Sequence edits to a nanobody designed against a Varibaculum oxidoreductase

The target is a Gfo/Idh/MocA family oxidoreductase from Varibaculum, possibly a single domain of it.

Target sequence: MLKFGLLGAGRIGHVHAKTLAANPDASLEVVFDIRQEAADELAKKYGGRGVTDEKEIWDNPDIDAVIIGSPTPLHVPHIIAAAKSGKAALCEKPVAMETAKVEELREALKGLDPTVMMGFNRRFDP

Starting nanobody (the binder), numbered sequentially along the chain: EVQLVESGGGVVQPGGSLRLSCAASGSIFSIYRAAWYRQAPGKQRELVALINNPGRSKSADSVKGRFTISRVNAKDTVYLQMNSLRPEDTALYYCYMYRIVRLRRDGYWGQGTLVTVSS

Folding the sequences together gives this model.
Amino acid sequence: MLKFGLLGAGRIGHVHAKTLAANPDASLEVVFDIRQEAADELAKKYGGRGVTDEKEIWDNPDIDAVIIGSPTPLHVPHIIAAAKSGKAALCEKPVAMETAKVEELREALKGLDPTVMMGFNRRFDP
Amino acid sequence: EVQLVESGGGVVQPGGSLRLSCAASGSIFSIYRAAWYRQAPGKQRELVALINNPGRSKSADSVKGRFTISRVNAKDTVYLQMNSLRPEDTALYYCYMYRIVRLRRDGYWGQGTLVTVSS
């Protein structure tokens, strides 16, 4: 069973949390949003605990993977943080709006062994 | 292709200490996450402690403050330092190492090492 962290408790975060809750091979452990109430509401509905400090995900060795449902400017930083904390990342498209940001990601991932899934949820959501 | 060999188990009195070792072979140790599990007679296997690739660790509540997991990548080895041992810590202790491949845990178990805490 894979243990997930979720970055973002907005509309897209709720879609992903619902998909995780329907998958017997996955569990939602921690939900991050800068809004405590939003993180708590999603966690109460789909599982896990709500937090407002994303270090609660990065520093938690029990979490295997993250779903990145944050705003697009945060996708590259979040993918890098996941790779550096030893976690697989599932990221919404687009990964970035600019070619320079995509190149920054490639450079930051050199020497790491990340699993990154783009345009995700074919395994979790039709 | 990865083989795990545990050692360090044995018989110890309550309040004593043991250090378990798990040596890995056959692969790049540094990309694996590691854990110790235990199984007492008549109980399900339970997580004792885990340590991820960057070296952050967590111990189960039942052993928090008494057991510490650590890793030495240069030696391809994971350790479990067990202090203030109690009779309820008697179990077969298993090393487990894994990585995430295609959104699945791809891992290896050791054969286990027996720890008996008894007067």

Nothing here is measured in a laboratory: every structure and outcome is a computed prediction.

Step 1. The starting design, the first reference, receives N53R/L103P. Binder N53 in CDR2 grazes target G86, and L103 in CDR3 rests against target L90 and F124. The modelled interaction gets weaker, and the variant cannot be placed with confidence. Proline may distort the loop and give up hydrophobic contact, although the bulky arginine could also be responsible.

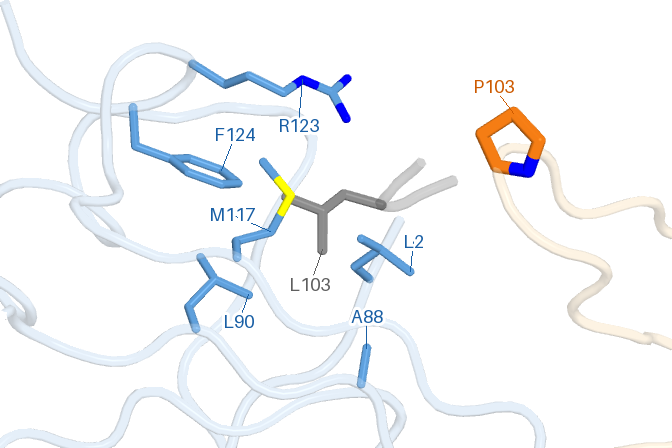
L103P is laid onto the earlier design's pose near target L90 and F124, with the old side chain gray, the new one orange and target residues blue. In every panel, a dashed line is a polar contact in that particular model; a bond that most other predictions lack is treated as absent in the text.

Step 2. In R56S/R104Y, the first edit replaces a CDR2 arginine that lies against target D59 and forms a salt bridge with it, and the second a CDR3 arginine that only brushes target L2. The variant ranks lower and has no reliable pose. Serine may offer D59 too little contact, but its effect cannot be separated from the tyrosine's.

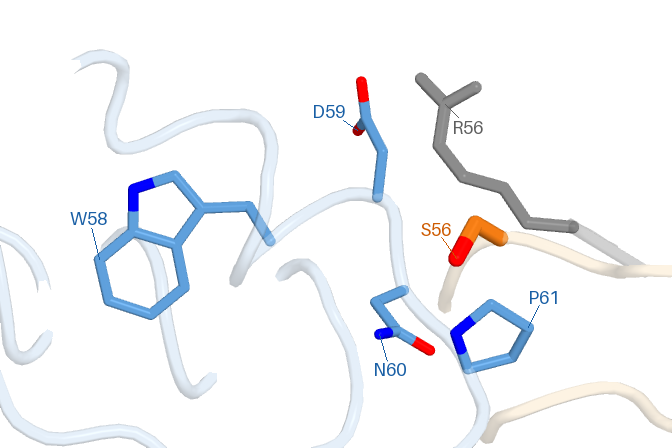
R56S is shown with target W58, D59, N60 and P61.

Step 3. L50I/I100R alters two nonpolar contacts: binder L50 in CDR2 with target P61 and D62, and I100 in CDR3 with target L2, D64 and A88. Computed binding goes down, and no dependable placement emerges. Despite the nearby aspartate, a long, charged arginine plausibly fits poorly beside L2 and A88. The altered branching at 50 may also matter.

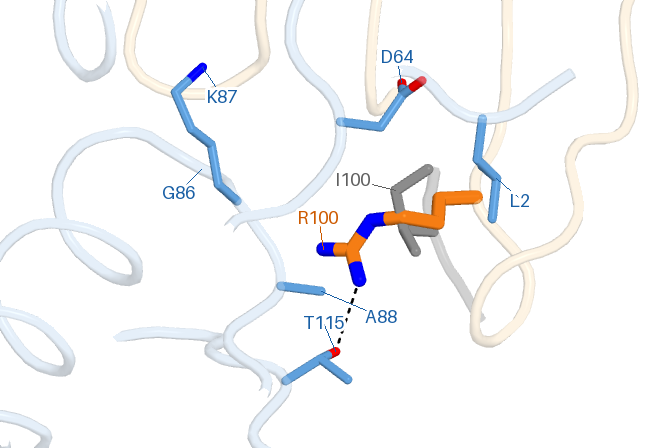
I100R is shown with target L2, D64 and A88.

Step 4. The single edit N52D puts a negative charge on a CDR2 residue that lies against target P61. It is predicted to stabilize the complex and becomes the reference. D52 keeps the same contact, while binder R33 now sits near the like-charged target K87. These contacts do not explain the gain.

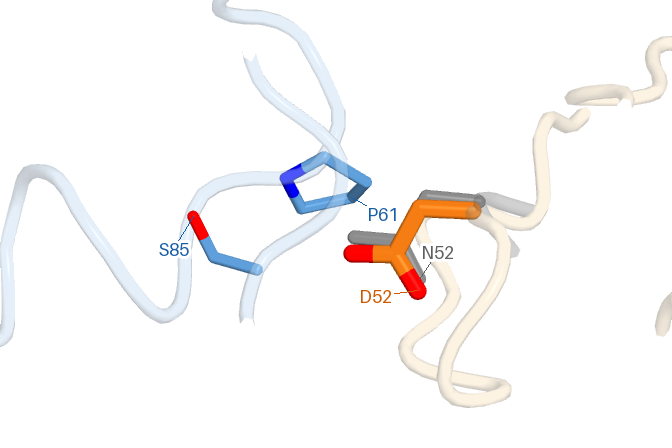
N52D is shown with target P61 and S85.

Step 5. R56K/L103R replaces the binder's salt-bridge partner for target D59 and the leucine that now touches target L2, L90 and F124. The modelled interaction weakens, leaving the pose uncertain. Lysine retains the charge at 56, so the likelier cause is the arginine, which would bring a charge into a hydrophobic patch.

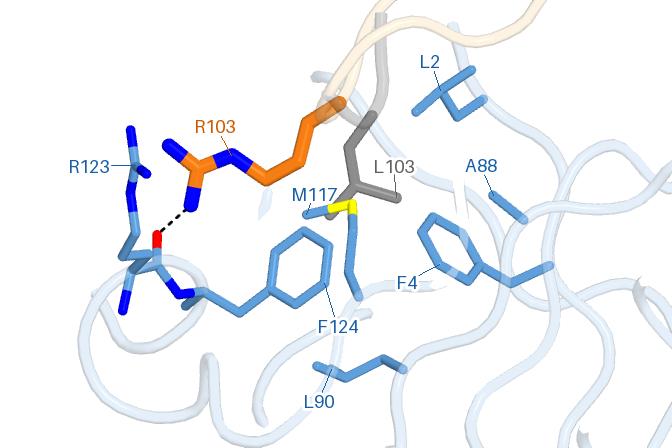
L103R is shown with target L2, L90, M117 and F124.

Step 6. The next edits are R33K/R102N. Binder R33 in CDR1 hydrogen-bonds to the backbone of target I63, forms a salt bridge with D64 and lies near K87, while R102 in CDR3 just reaches target R123. Computed binding goes up, and both edits are kept. K33 preserves the salt bridge and bonds to the backbone of target P61 instead, and N102 grazes target M118. Lysine may fit this loop better, or removing an arginine near R123 may ease repulsion.

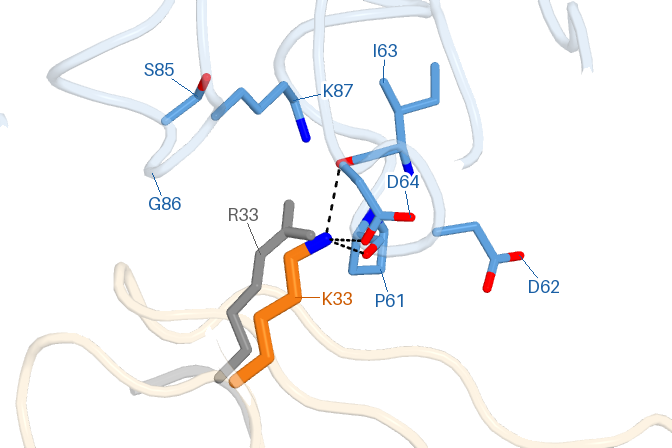
R33K is shown with target P61, I63, D64 and K87.

Step 7. I28D/R56N changes a CDR1 isoleucine with no lasting target contact, together with the arginine paired with target D59. The variant ranks higher and takes over as the reference. D28 remains without a steady partner and N56 still lies against D59, but the salt bridge is gone, as is a hydrogen bond from binder Y98 to target D64. The bridge is evidently dispensable here, though the contacts give no reason for the improvement.

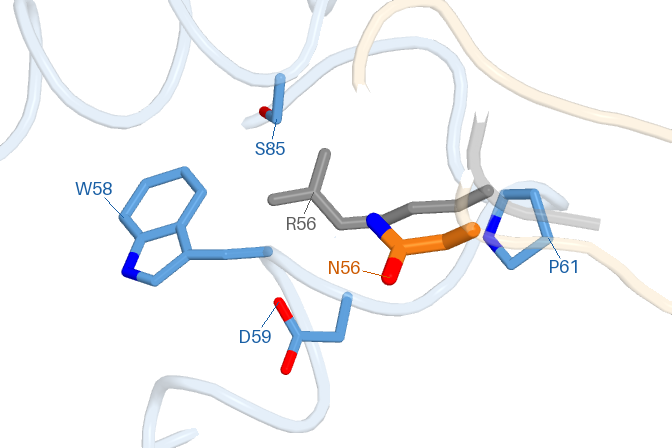
R56N is shown with target W58, D59 and P61.

Step 8. I100Y places an aromatic ring where the binder's isoleucine meets target D64 and A88. The edit is predicted to destabilize the complex severely, and no credible pose is found. As the only edit, it bears the whole loss, probably because this site lacks room for so large a side chain.

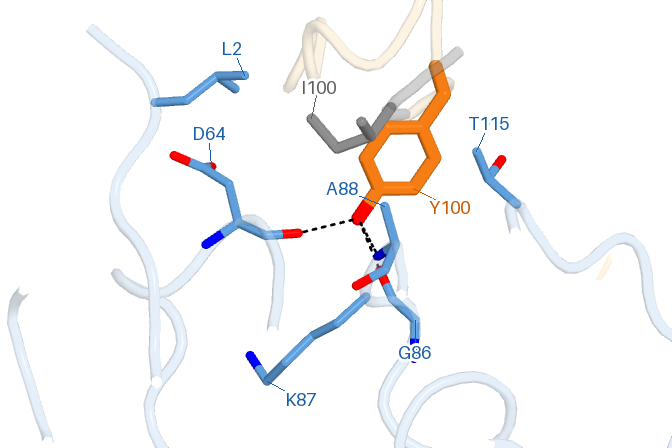
I100Y is shown with target L2, D64, K87 and A88.

Step 9. I100V/D106E shortens that same isoleucine, against target D64 and A88, and lengthens a CDR3 aspartate that has no steady partner. Computed binding is about unchanged, so the reference stays. V100 touches target L2 and D64, binder Y98 regains its bond to D64, and E106 makes no lasting contact. A smaller aliphatic residue appears to be tolerated at 100.

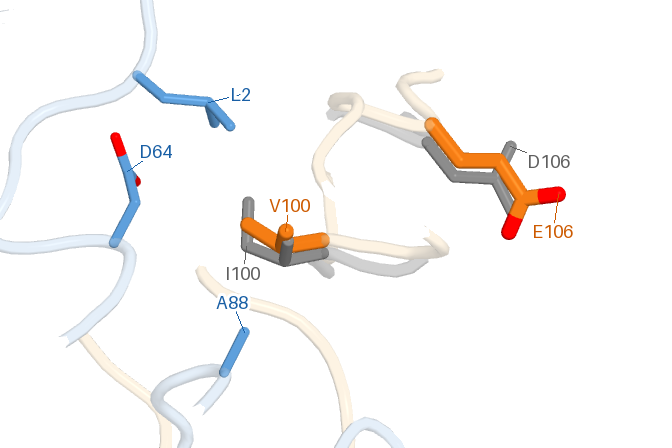
I100V and D106E are shown with target L2, D64 and A88.

Step 10. P54E/L103P removes one proline and introduces another. Binder P54 in CDR2 sits against target S85, and L103 contacts target L2, L90, M117 and F124. The variant ranks far lower and lacks a trustworthy pose. Both variants with P103 have lost ground, which suggests that proline cannot fill the leucine's role, although losing the rigid P54 could contribute.

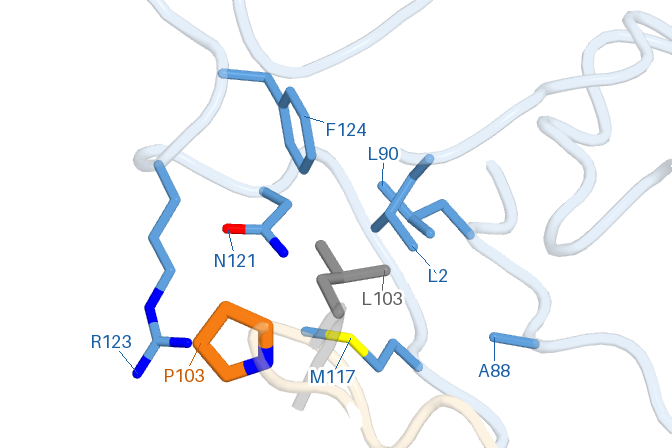
L103P is laid onto the earlier design's pose near target L2, L90, M117 and F124.

Step 11. I31L rearranges a CDR1 side chain that lightly touches target D113. The modelled interaction holds level, and the edit is not retained. L31 lies more fully against D113, but nonpolar contact with an aspartate probably offers little.

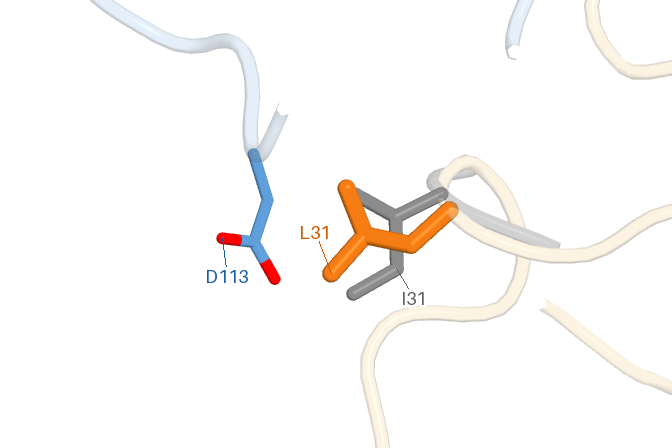
I31L is shown with target D113.

Step 12. I100R/L103I edits both the binder isoleucine beside target D64 and A88 and the leucine on target L2, L90, M117 and F124. Computed binding falls sharply, with no reliable placement. The result fits the size limit inferred from tyrosine at 100. Isoleucine, branching nearer the backbone, might also reach the patch less well from 103, but neither edit is isolated.

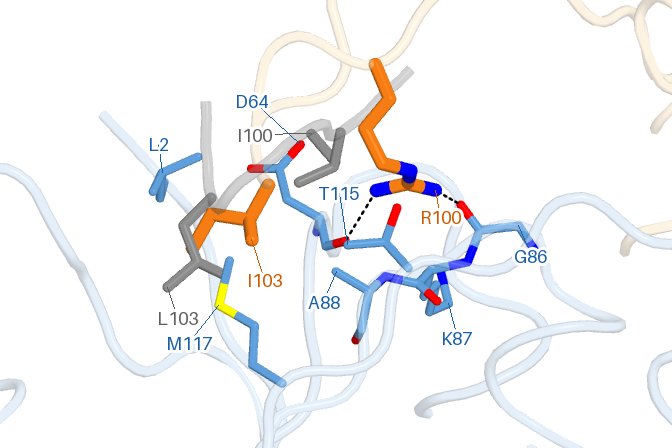
L103I and I100R are shown with target L2, D64, A88 and M117.

Step 13. I100V alone trims one carbon from the binder side chain touching target D64 and A88. The variant ranks about level with the reference, which stands. V100 contacts target L2, D64 and A88, and the bond from binder Y98 to D64 returns. Valine seems an equivalent fit, and comparison with step 9 suggests that D106E matters little.

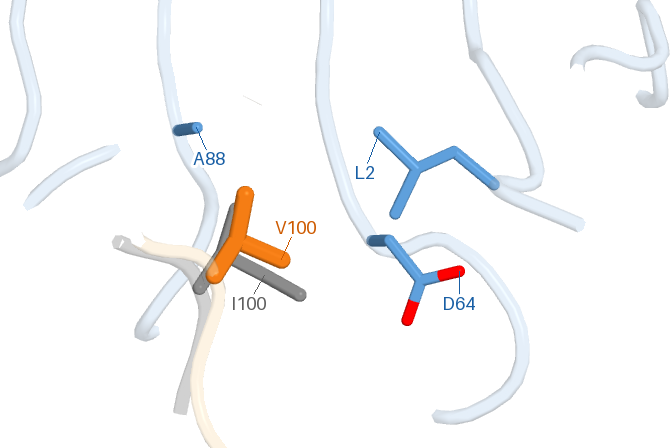
I100V is shown with target L2, D64 and A88.

Step 14. N53T/I100V combines the same trimming, beside target D64 and A88, with replacement of the CDR2 asparagine now resting on target G86. The modelled interaction gets stronger, and both edits enter the reference. T53 only skims target S85 and G86, while V100 and Y98 behave as in step 13. Since valine alone is neutral, the gain points to threonine. Its sparse contacts do not explain this, though its branched side chain might steady the loop.

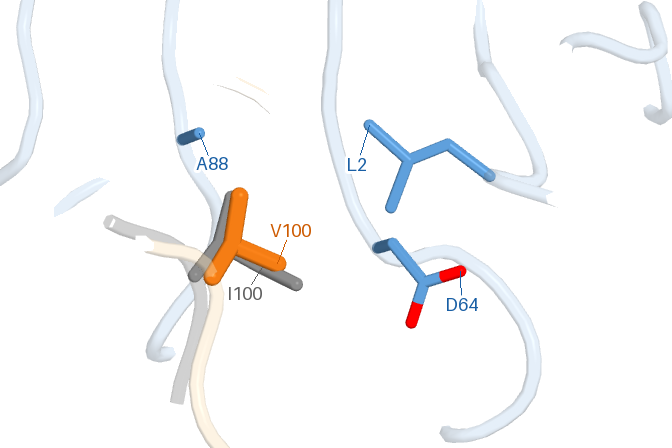
I100V is shown with target L2, D64 and A88.

Step 15. N56I makes the binder residue against target D59 hydrophobic. Computed binding scarcely moves, and asparagine stays. I56 touches both D59 and target P61, so the added contact may simply offset the loss of a polar group beside the aspartate.

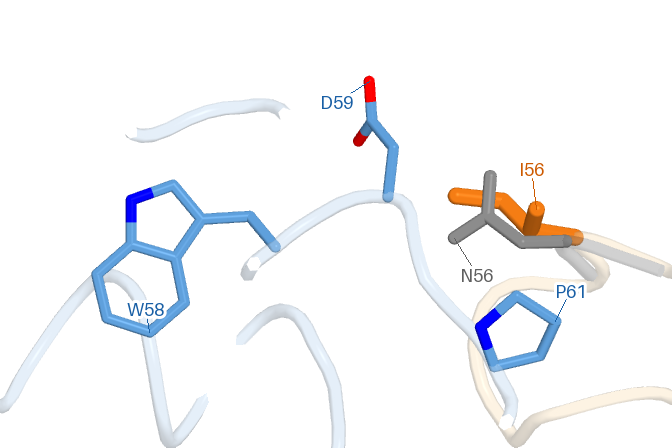
N56I is shown with target W58, D59 and P61.

Step 16. In K33N/L103F, the outgoing lysine bonds to the backbone of target P61 and I63 and pairs with D64, near K87. The outgoing leucine contacts target L2, L90, M117 and F124. The pair is predicted to destabilize the complex. N33 has no steady contact, and binder Y98 loses its bond to D64. F103 keeps the leucine's partners and adds others, including target F4, A88 and R123. Broader packing may fail to repay the lost polar bonds, or the ring may itself crowd the site.

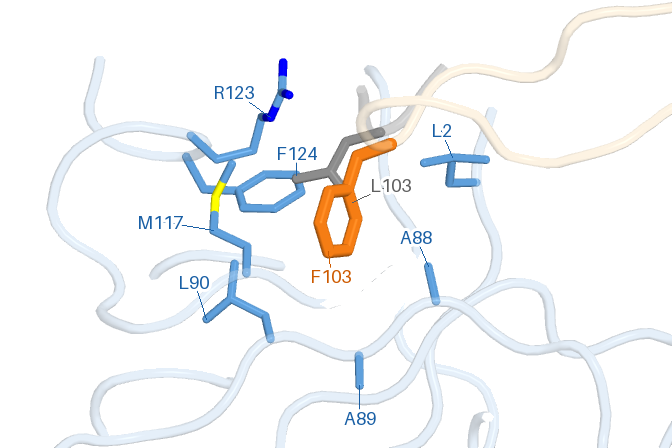
L103F is shown with target L2, A88, L90, M117, R123 and F124.

The best design is that of step 14, carrying I28D/R33K/N52D/N53T/R56N/I100V/R102N. It ranks far higher than the start, and its interface is predicted with moderate confidence.

Final sequence: EVQLVESGGGVVQPGGSLRLSCAASGSDFSIYKAAWYRQAPGKQRELVALIDTPGNSKSADSVKGRFTISRVNAKDTVYLQMNSLRPEDTALYYCYMYRVVNLRRDGYWGQGTLVTVSS

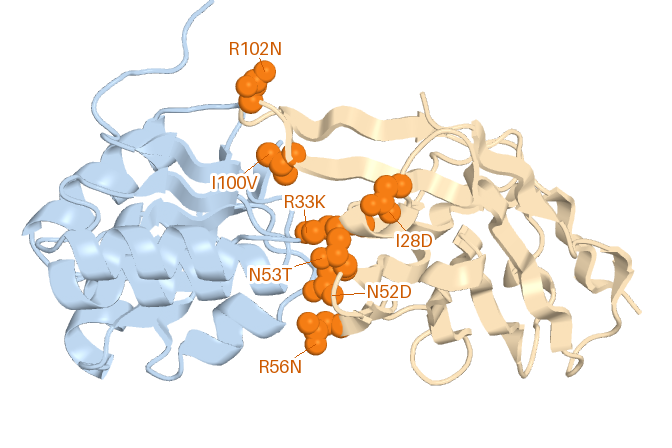
The final complex is shown with the target pale blue, the binder pale orange and side chains that differ from the start as orange spheres.

The predictions favor a binder that combines polar bonds around the target's P61–D64 loop with compact hydrophobic contacts beside it. Target D64 takes salt bridges from binder K33 and R105 and a hydrogen bond from Y98, and K33 also binds the loop's backbone. Binder K58 pairs with target D62, and R99 with target D113, although Y98, R99, K58 and R105 are never edited.

On the hydrophobic side, the predictions favor valine or isoleucine at binder position 100, against target L2, D64 and A88, and leucine at 103, against target L2, L90, M117 and F124. In CDR2 they favor D52 on target P61 and T53 near S85 and G86, with L50 and P54 retained. Binder position 56 accepts asparagine or isoleucine and needs no salt bridge to target D59.

The clearest thing to avoid is bulk at binder position 100. Removing the positive charge at 33 or replacing leucine at 103 also accompanies weaker computed binding, though that evidence comes only from paired edits.